# Minibinder design against a bacterial MazG-like protein

The target was a bacterial NTP pyrophosphohydrolase MazG-like domain-containing protein, and the sequence used may cover only one domain of it.

Target sequence: MQIQDYQNWVREFYQTQGWYRYNPFIRVNFLSEEVGEVARAVRAIEIGRDRPDETEASCQEKRACLIEELGDVLDNLFILADKYDISIEEVIEKHQAKFIKRYVKDE

The starting design, an 80-residue minibinder: SNLSPEQIVVYLAAGMNLSLGLAADPDRRKAIRQAYRKLADEAQPYVRREFGENETAEILFRMMRRRLDRYEAEDEAAAQ

Predicted complex (target, then binder):
Amino acid sequence: MQIQDYQNWVREFYQTQGWYRYNPFIRVNFLSEEVGEVARAVRAIEIGRDRPDETEASCQEKRACLIEELGDVLDNLFILADKYDISIEEVIEKHQAKFIKRYVKDE
Amino acid sequence: SNLSPEQIVVYLAAGMNLSLGLAADPDRRKAIRQAYRKLADEAQPYVRREFGENETAEILFRMMRRRLDRYEAEDEAAAQ
């Protein structure tokens, strides 16, 4: 699957679910929520919980959680971009070009 | 130089979401939840007073409280 194909699919999926119409501040807040969940998943992998009576998730469960939360972040980024008629391909191309221009020569 | 009502609430919610995600200690998470619930309770009437009725800001405050309730329930379940 190409990255642009996924952006198109998730737009259609969100439209079907009635989730696409949220205004940009609400969309940014959804994104913020999922970043918090990524932080939680990373913390669970790197630190865990130091409590003797708590059941700790397996390595497989922790990895699956992080994959899920990263997907949720991608969805919100892709929808936010789509609402402004911005393709993820354009985002990546312009971002890479910026790095090459700023950091690859003479510095 | 002045934030919109929407920006104020998104800013508070972003701090809340990251703080609760990063805190490993359940007692610290409880303290953070209590602090952010108090902040939401104080900020919502402030936003209404300074900017009037704003539907988006009200939705954002509701999202904050819903997220706080979810984290509380998860921590209580994990303590079983």
């Amino acid at each position: 699957m190409q990255i642009q194909d996924y952006q198109n699919w998730v737009r259609e999926f969100y439209q079907t679910q009635g989730w696409y119409r949220y205004n940009p501040f609400i969309r940014v807040n959804f994104l913020s929520e999922e970043v918090g969940e990524v932080a939680r998943a990373v913390r669970a992998i790197e630190i865990g919980r130091d409590r003797p009576d708590e059941t700790e998730a397996s390595c497989q469960e922790k990895r699956a959680c992080l994959i899920e939360e990263l997907g949720d972040v991608l969805d919100n980024l892709f929808i936010l971009a789509d609402k402004y008629d911005i393709s993820i391909e354009e985002v990546i191309e312009k971002h890479q070009a910026k790095f090459i221009k700023r950091y690859v020569k003479d510095e | 130089s002045n934030l919109s009502p929407e920006q104020i609430v998104v800013y508070l919610a972003a701090g809340m979401n990251l703080s609760l995600g990063l805190a490993a200690d359940p007692d610290r998470r409880k303290a953070i939840r209590q602090a952010y619930r108090k902040l939401a309770d104080e900020a919502q009437p402030y936003v209404r007073r300074e900017f009037g009725e704003n539907e988006t800001a009200e939705i954002l405050f509701r999202m904050m409280r819903r997220r706080l309730d979810r984290y509380e329930a998860e921590d209580e379940a994990a303590a079983q």

The site was mostly helical. It ran from a hydrophobic patch (target F25, I26, V28 and F30), through a polar middle (N29, S32, E33 and E37), to a basic end (R40 and R43), with loop residues such as N23, D50, R51 and E54 at its edges. All structures and binding outcomes here come from computation, and none from experiment.

In the starting design, helix 1 of the binder set E6, Q7 and V10 against target F25, and hydrogen bonded to target S32 through N17. The following loop offered backbone hydrogen bonds to target R43. On helix 3, binder I59, L60 and M63 gathered around target I26, while R67, Y71 and E74 met target E33, E37 and R40. Each step was made on the best design so far and compared with it.

## Helix 1 and its neighbours

Step 1 combined E to A at position 6 with A to R at position 13, and the result was a large predicted loss. Binder E6 had rested against target F25, while A13 had only grazed target N29 and S32. The variant could not be placed reliably on the target. Trimming E6 may have uncovered the aromatic ring, or arginine may have been too long for the space, but the pair did not separate these possibilities.

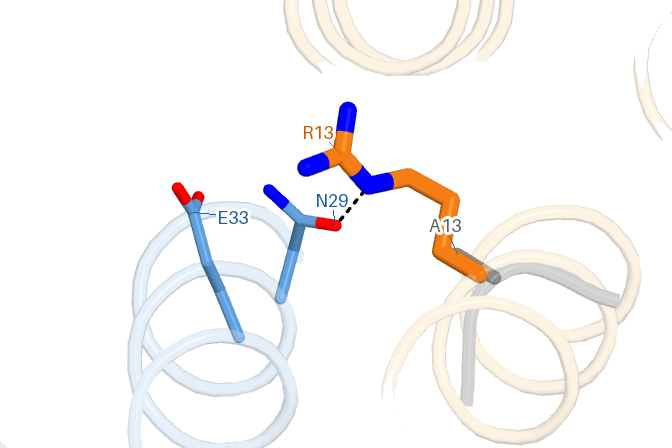
A to R at binder position 13 near target N29 and E33, with the old side chain in gray, the new one in orange and the target's residues in blue. The close-ups each come from a single predicted structure, whose polar contacts are dashed; the description keeps to bonds found in a majority of the models.

In step 2, A to V at position 13 and I to A at position 59 were predicted to impair binding severely. Again no dependable complex emerged. Valine put a branched, nonpolar group near polar target N29 and S32, and alanine removed most of a side chain that had touched target I26. Either could have contributed.

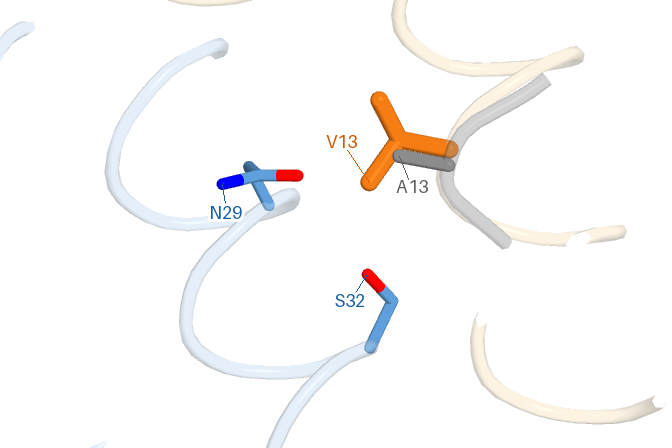
A to V at binder position 13, shown with target N29 and S32.

Step 3 changed A to S at position 14 and A to Q at position 24, and computed binding went down. Serine stayed at the fringe of target S32, as alanine had. In the binder's loop, Q24 kept the contact with target R43 and also reached I47. These contacts did not account for the decline.

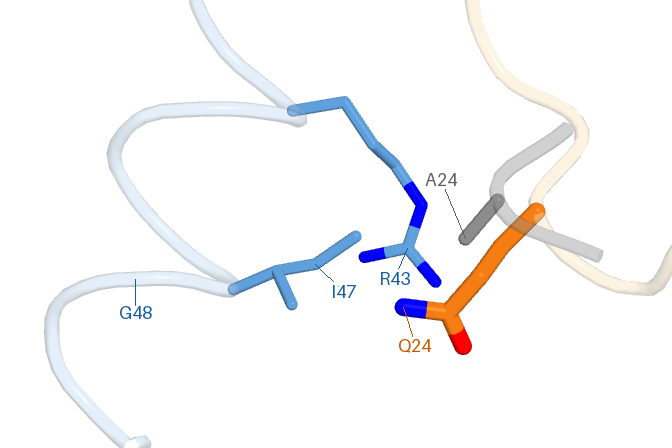
A to Q at binder position 24, shown with target R43, I47 and G48.

Step 4, N to L at position 17, was expected to reduce affinity sharply. Binder N17 had lain against target S32 and E33 and hydrogen bonded to S32. With leucine, the model found no trustworthy arrangement of the two proteins. Leucine is similar in size but cannot hydrogen bond through its side chain, which suggested that the amide's polarity mattered here.

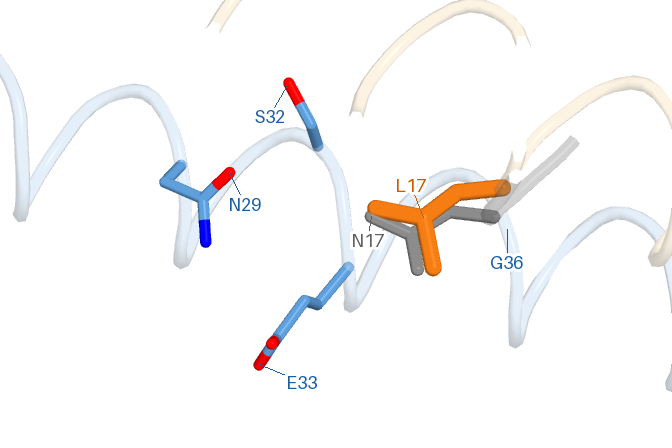
N to L at binder position 17, shown with target N29, S32, E33 and G36.

## The edge of the site and the polar middle

Step 5 replaced A with L at position 78 and left predicted binding about the same. Near the end of helix 3, alanine had skimmed target E54, and leucine skimmed D50 and R51 instead. This charged loop probably offered little for a hydrophobic side chain to settle into.

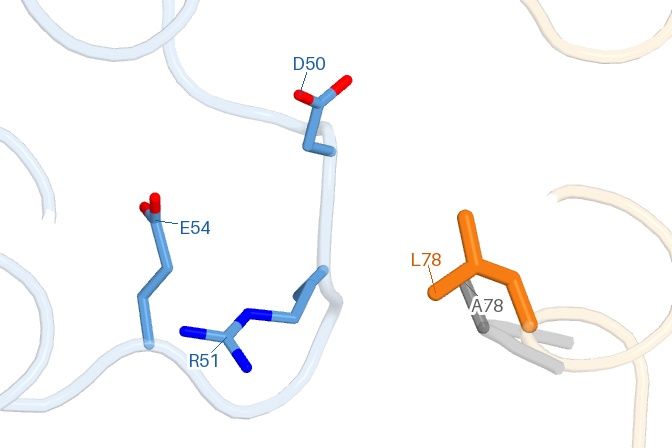
A to L at binder position 78, shown with target D50, R51 and E54.

Step 6, A to N at position 13, was predicted to improve binding. Where alanine had hardly reached the target, asparagine lay against target N29 and hydrogen bonded to it. Two amides can pair because each carries both a donor and an acceptor. A compact polar group appeared to suit this spot, in keeping with the earlier arginine and valine variants, although neither had been tested alone. N13 was carried forward into the best design so far.

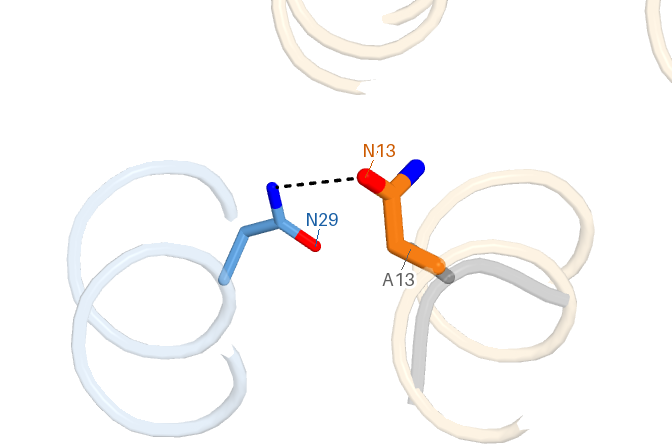
A to N at binder position 13, shown with target N29.

## Near the binder's loop

With A to P at position 23, step 7 gave a predicted loss. Both side chains made only glancing contact with target R43. Binder L22 gained a backbone hydrogen bond to R43, and binder R67 added contacts with target E33 and E37, but binder P26 lost touch with target R51. Proline restricts the backbone and may have reshaped the loop unfavorably, though the mixed contact changes gave no clear explanation.

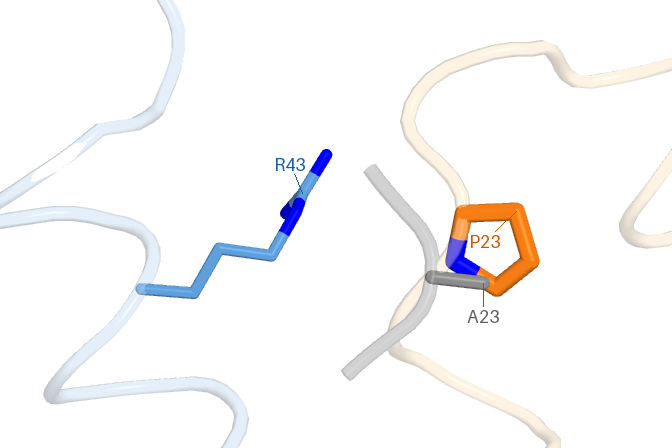
A to P at binder position 23, shown with target R43.

Computed binding also fell in step 8, which changed L to P at position 18. Leucine had brushed target A39, and proline brushed G36 and A39. Binder N13 exchanged its hydrogen bond to target N29 for one to S32 involving the backbone, and binder P26 left target R51. Proline lacks the backbone NH that a helix uses, so it may have distorted the end of helix 1.

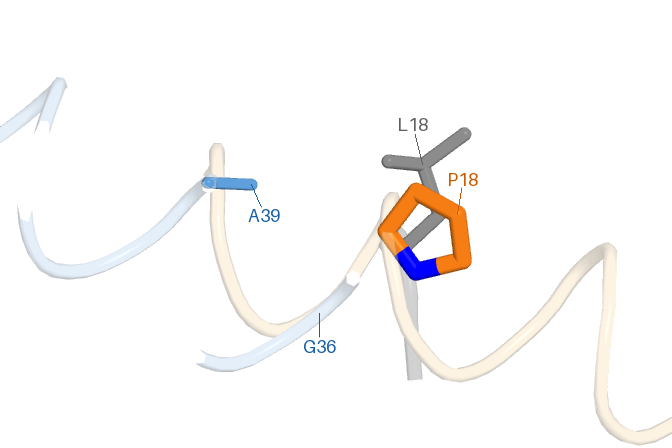
L to P at binder position 18, shown with target G36 and A39.

## Around the hydrophobic patch

Step 9, I to Q at position 59, made no appreciable difference to predicted binding. Glutamine sat against target I26 as isoleucine had. Its methylene groups could presumably supply that contact, so a fully hydrophobic side chain did not seem necessary.

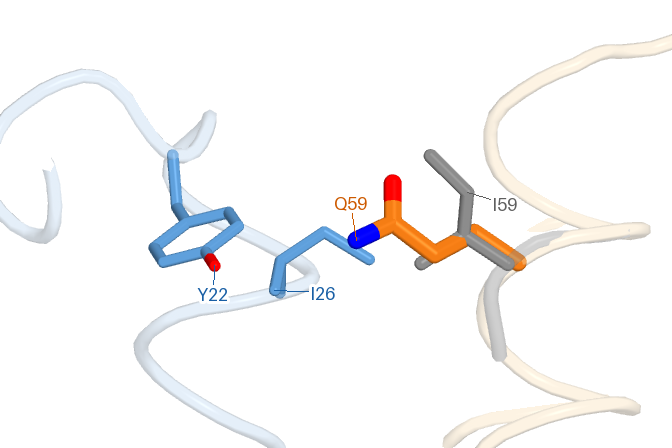
I to Q at binder position 59, shown with target Y22 and I26.

Step 10 changed M to Y at position 63 and produced a large predicted loss. Methionine had touched target I26, N29 and F30, whereas tyrosine retained only F30. Two hydrogen bonds also disappeared, from binder N13 to target N29 and from binder Y71 to target E37. The flexible methionine probably fitted a space where a rigid ring disturbed the seating of both helices.

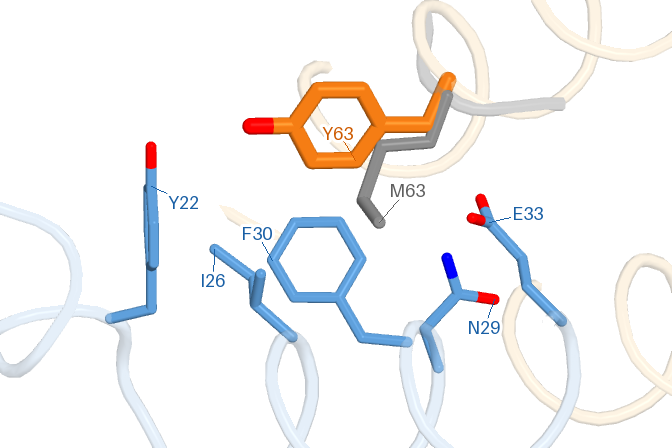
M to Y at binder position 63, shown with target Y22, I26, N29, F30 and E33.

In step 11, A to V at position 14 together with I to L at position 59 was predicted to impair binding. V14 remained marginal to target S32, while L59 kept target I26 and added Y22. The contacts did not explain the result. Valine favors helices less than alanine does, but its effect was not isolated.

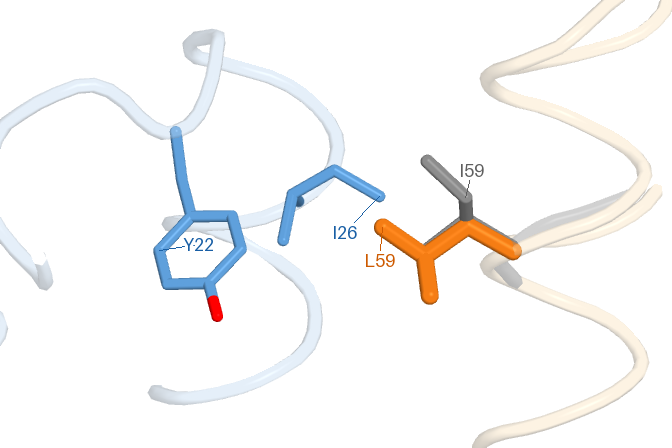
I to L at binder position 59, shown with target Y22 and I26.

Step 12, V to L at position 10, left computed binding essentially level. Leucine extended the contact from target F25 to V28 and N29. However, binder Q7 came away from F25, binder L60 lost target I26, and binder D25 approached the like-charged target D50. Even with an added contact between binder R67 and target E37, the gains and costs apparently cancelled. V10 stayed.

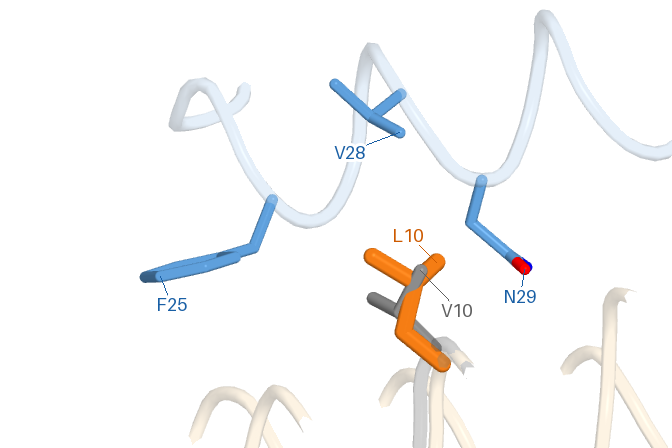
V to L at binder position 10, shown with target F25, V28 and N29.

## Along helix 1

Step 13 repeated N to L at position 17, now with N13 present, and predicted binding dropped steeply. This time the complex could be modelled. Leucine still touched target S32 and E33, but the hydrogen bond to S32 was gone, as was the one between binder N13 and target N29. A new contact between binder Y71 and target E37 did not compensate. Together with step 4, this suggested that filling the space was not enough without a polar group.

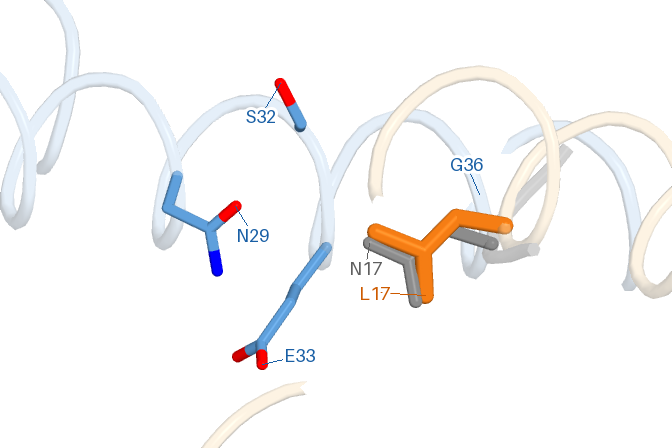
N to L at binder position 17 in the design carrying N13, shown with target N29, S32, E33 and G36.

Step 14 paired E to G at position 6 with L to V at position 18, for a large predicted loss. The binder's placement became too uncertain to read new contacts. Glycine removed the side chain that had met target F25, and valine shortened one at the margin of target A39. Both also favor helices less than the residues they replaced, so helix 1 may have suffered from either.

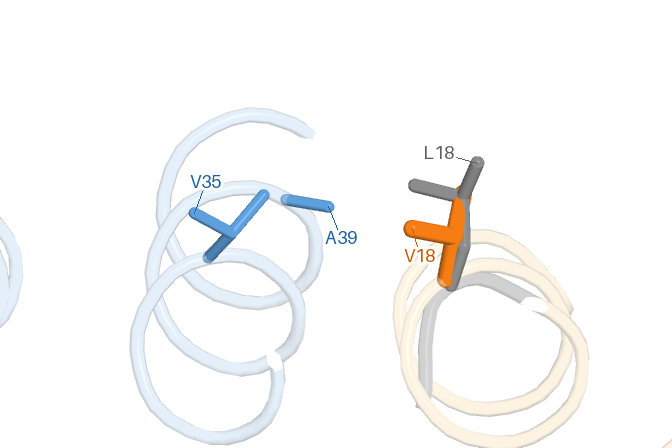
L to V at binder position 18, shown with target V35 and A39.

Step 15, Q to W at position 7, was expected to enhance affinity. Glutamine had touched only target F25, while tryptophan covered both F25 and V28. Binder T56 shifted from target I26 to F25, and binder P26 lost target R51. The broad indole ring probably buried more of the hydrophobic patch than glutamine could. W7 joined N13 in the best design so far.

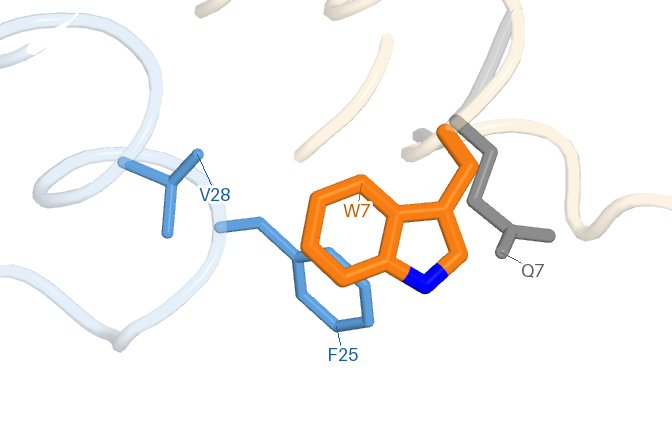
Q to W at binder position 7, shown with target F25 and V28.

## The hydrophobic patch and the periphery

Predicted binding held roughly steady in step 16, which changed I to V at position 59. The shorter side chain still reached target I26. Like glutamine before it, valine suggested some latitude at this position, and I59 was retained.

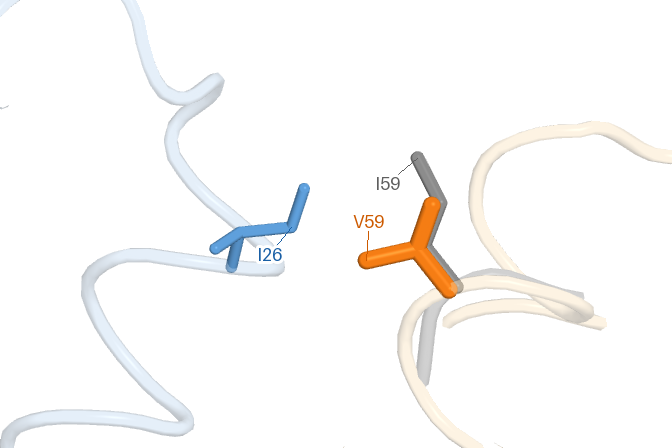
I to V at binder position 59, shown with target I26.

Step 17 introduced Y to R at position 11 and A to Y at position 23, and computed binding went up. Neither residue at position 11 held a consistent contact with the target, and Y23, like alanine, was at most marginal to target R43. Binder R67 gained a hydrogen bond to the backbone of target E33, while binder L22 lost target A39 and binder T56 lost F25. The benefit may have been indirect, and it could not be assigned to either substitution. Both were carried forward.

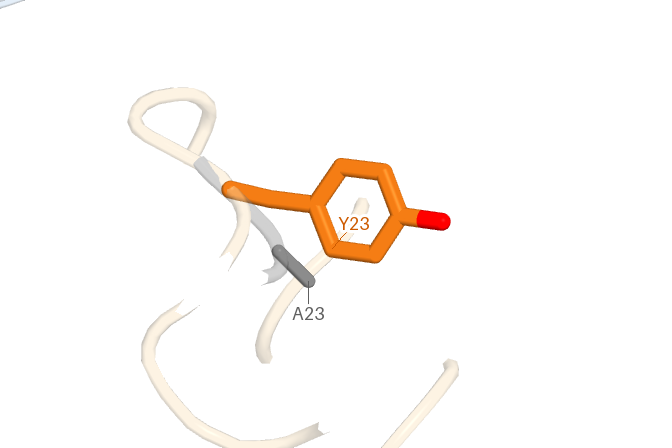
A to Y at binder position 23, with no target residue close enough to be drawn.

In step 18, A to Y at position 14 and L to N at position 60 were expected to reduce affinity greatly. No credible bound arrangement was obtained. Tyrosine added considerable bulk beside target S32, and asparagine replaced a hydrophobic side chain that had leaned on target I26 and N29. Crowding and lost burial were both plausible causes.

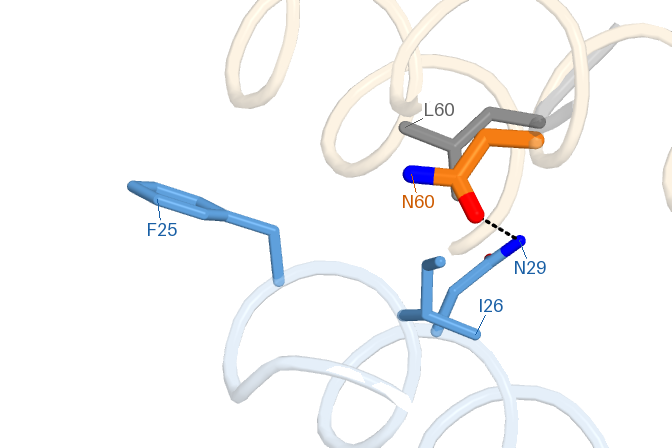
L to N at binder position 60, shown with target F25, I26 and N29.

Step 19, S to L at position 4 with E to I at position 6, brought a large predicted loss. Serine had grazed target F25, whereas leucine made no lasting contact. I6 kept the contact with F25, binder L3 joined it there and binder L22 regained target A39, but binder W7 lost target V28. The new hydrophobic residues may have repositioned the start of helix 1 at the tryptophan's expense.

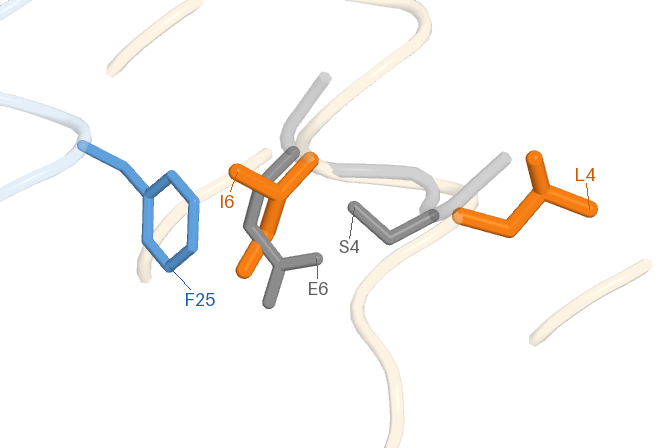
E to I at binder position 6 and S to L at position 4, shown with target F25.

## The interface as a whole

The best design overall came from step 17: SNLSPEWIVVRLNAGMNLSLGLYADPDRRKAIRQAYRKLADEAQPYVRREFGENETAEILFRMMRRRLDRYEAEDEAAAQ

It carried Q to W at position 7, Y to R at position 11, A to N at position 13 and A to Y at position 23. Its predicted binding was far better than that of the starting design, and its interface was modelled with confidence.

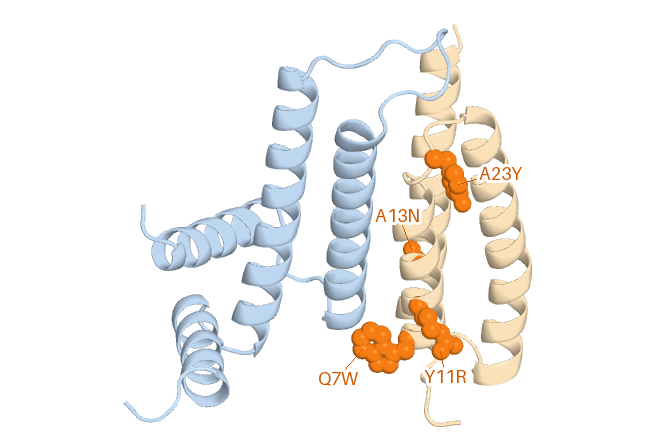
The whole final complex, with the target in pale blue, the binder in pale orange and the side chains that differ from the start as orange spheres.

The predictions favored broad nonpolar cover on the hydrophobic patch and compact polar partners in the middle of the site. On the binder, that meant tryptophan at position 7 over target F25 and V28, flanked by E6 and V10, and asparagines at positions 13 and 17 bonding to target N29 and S32. Flexible M63 was preferred to tyrosine against target I26, N29 and F30, with L60 alongside. Position 59 accepted isoleucine, valine or glutamine.

Further along, binder R67 formed a salt bridge with target E37, Y71 hydrogen bonded to it, E74 paired with target R40, and the G21 backbone bonded to target R43. These positions were never varied, so their importance was inferred from the model alone. R11 and Y23 were favored only as a pair.

The predictions argued against leucine at position 17, tyrosine at 63 and proline at 18 or 23. Every variant that altered E6, A14 or L60 also lost predicted binding, though always with a second substitution present. Extra contact was not enough by itself, and the modelled interface fared best when side chains matched the local chemistry of the target while preserving the central hydrogen bonds.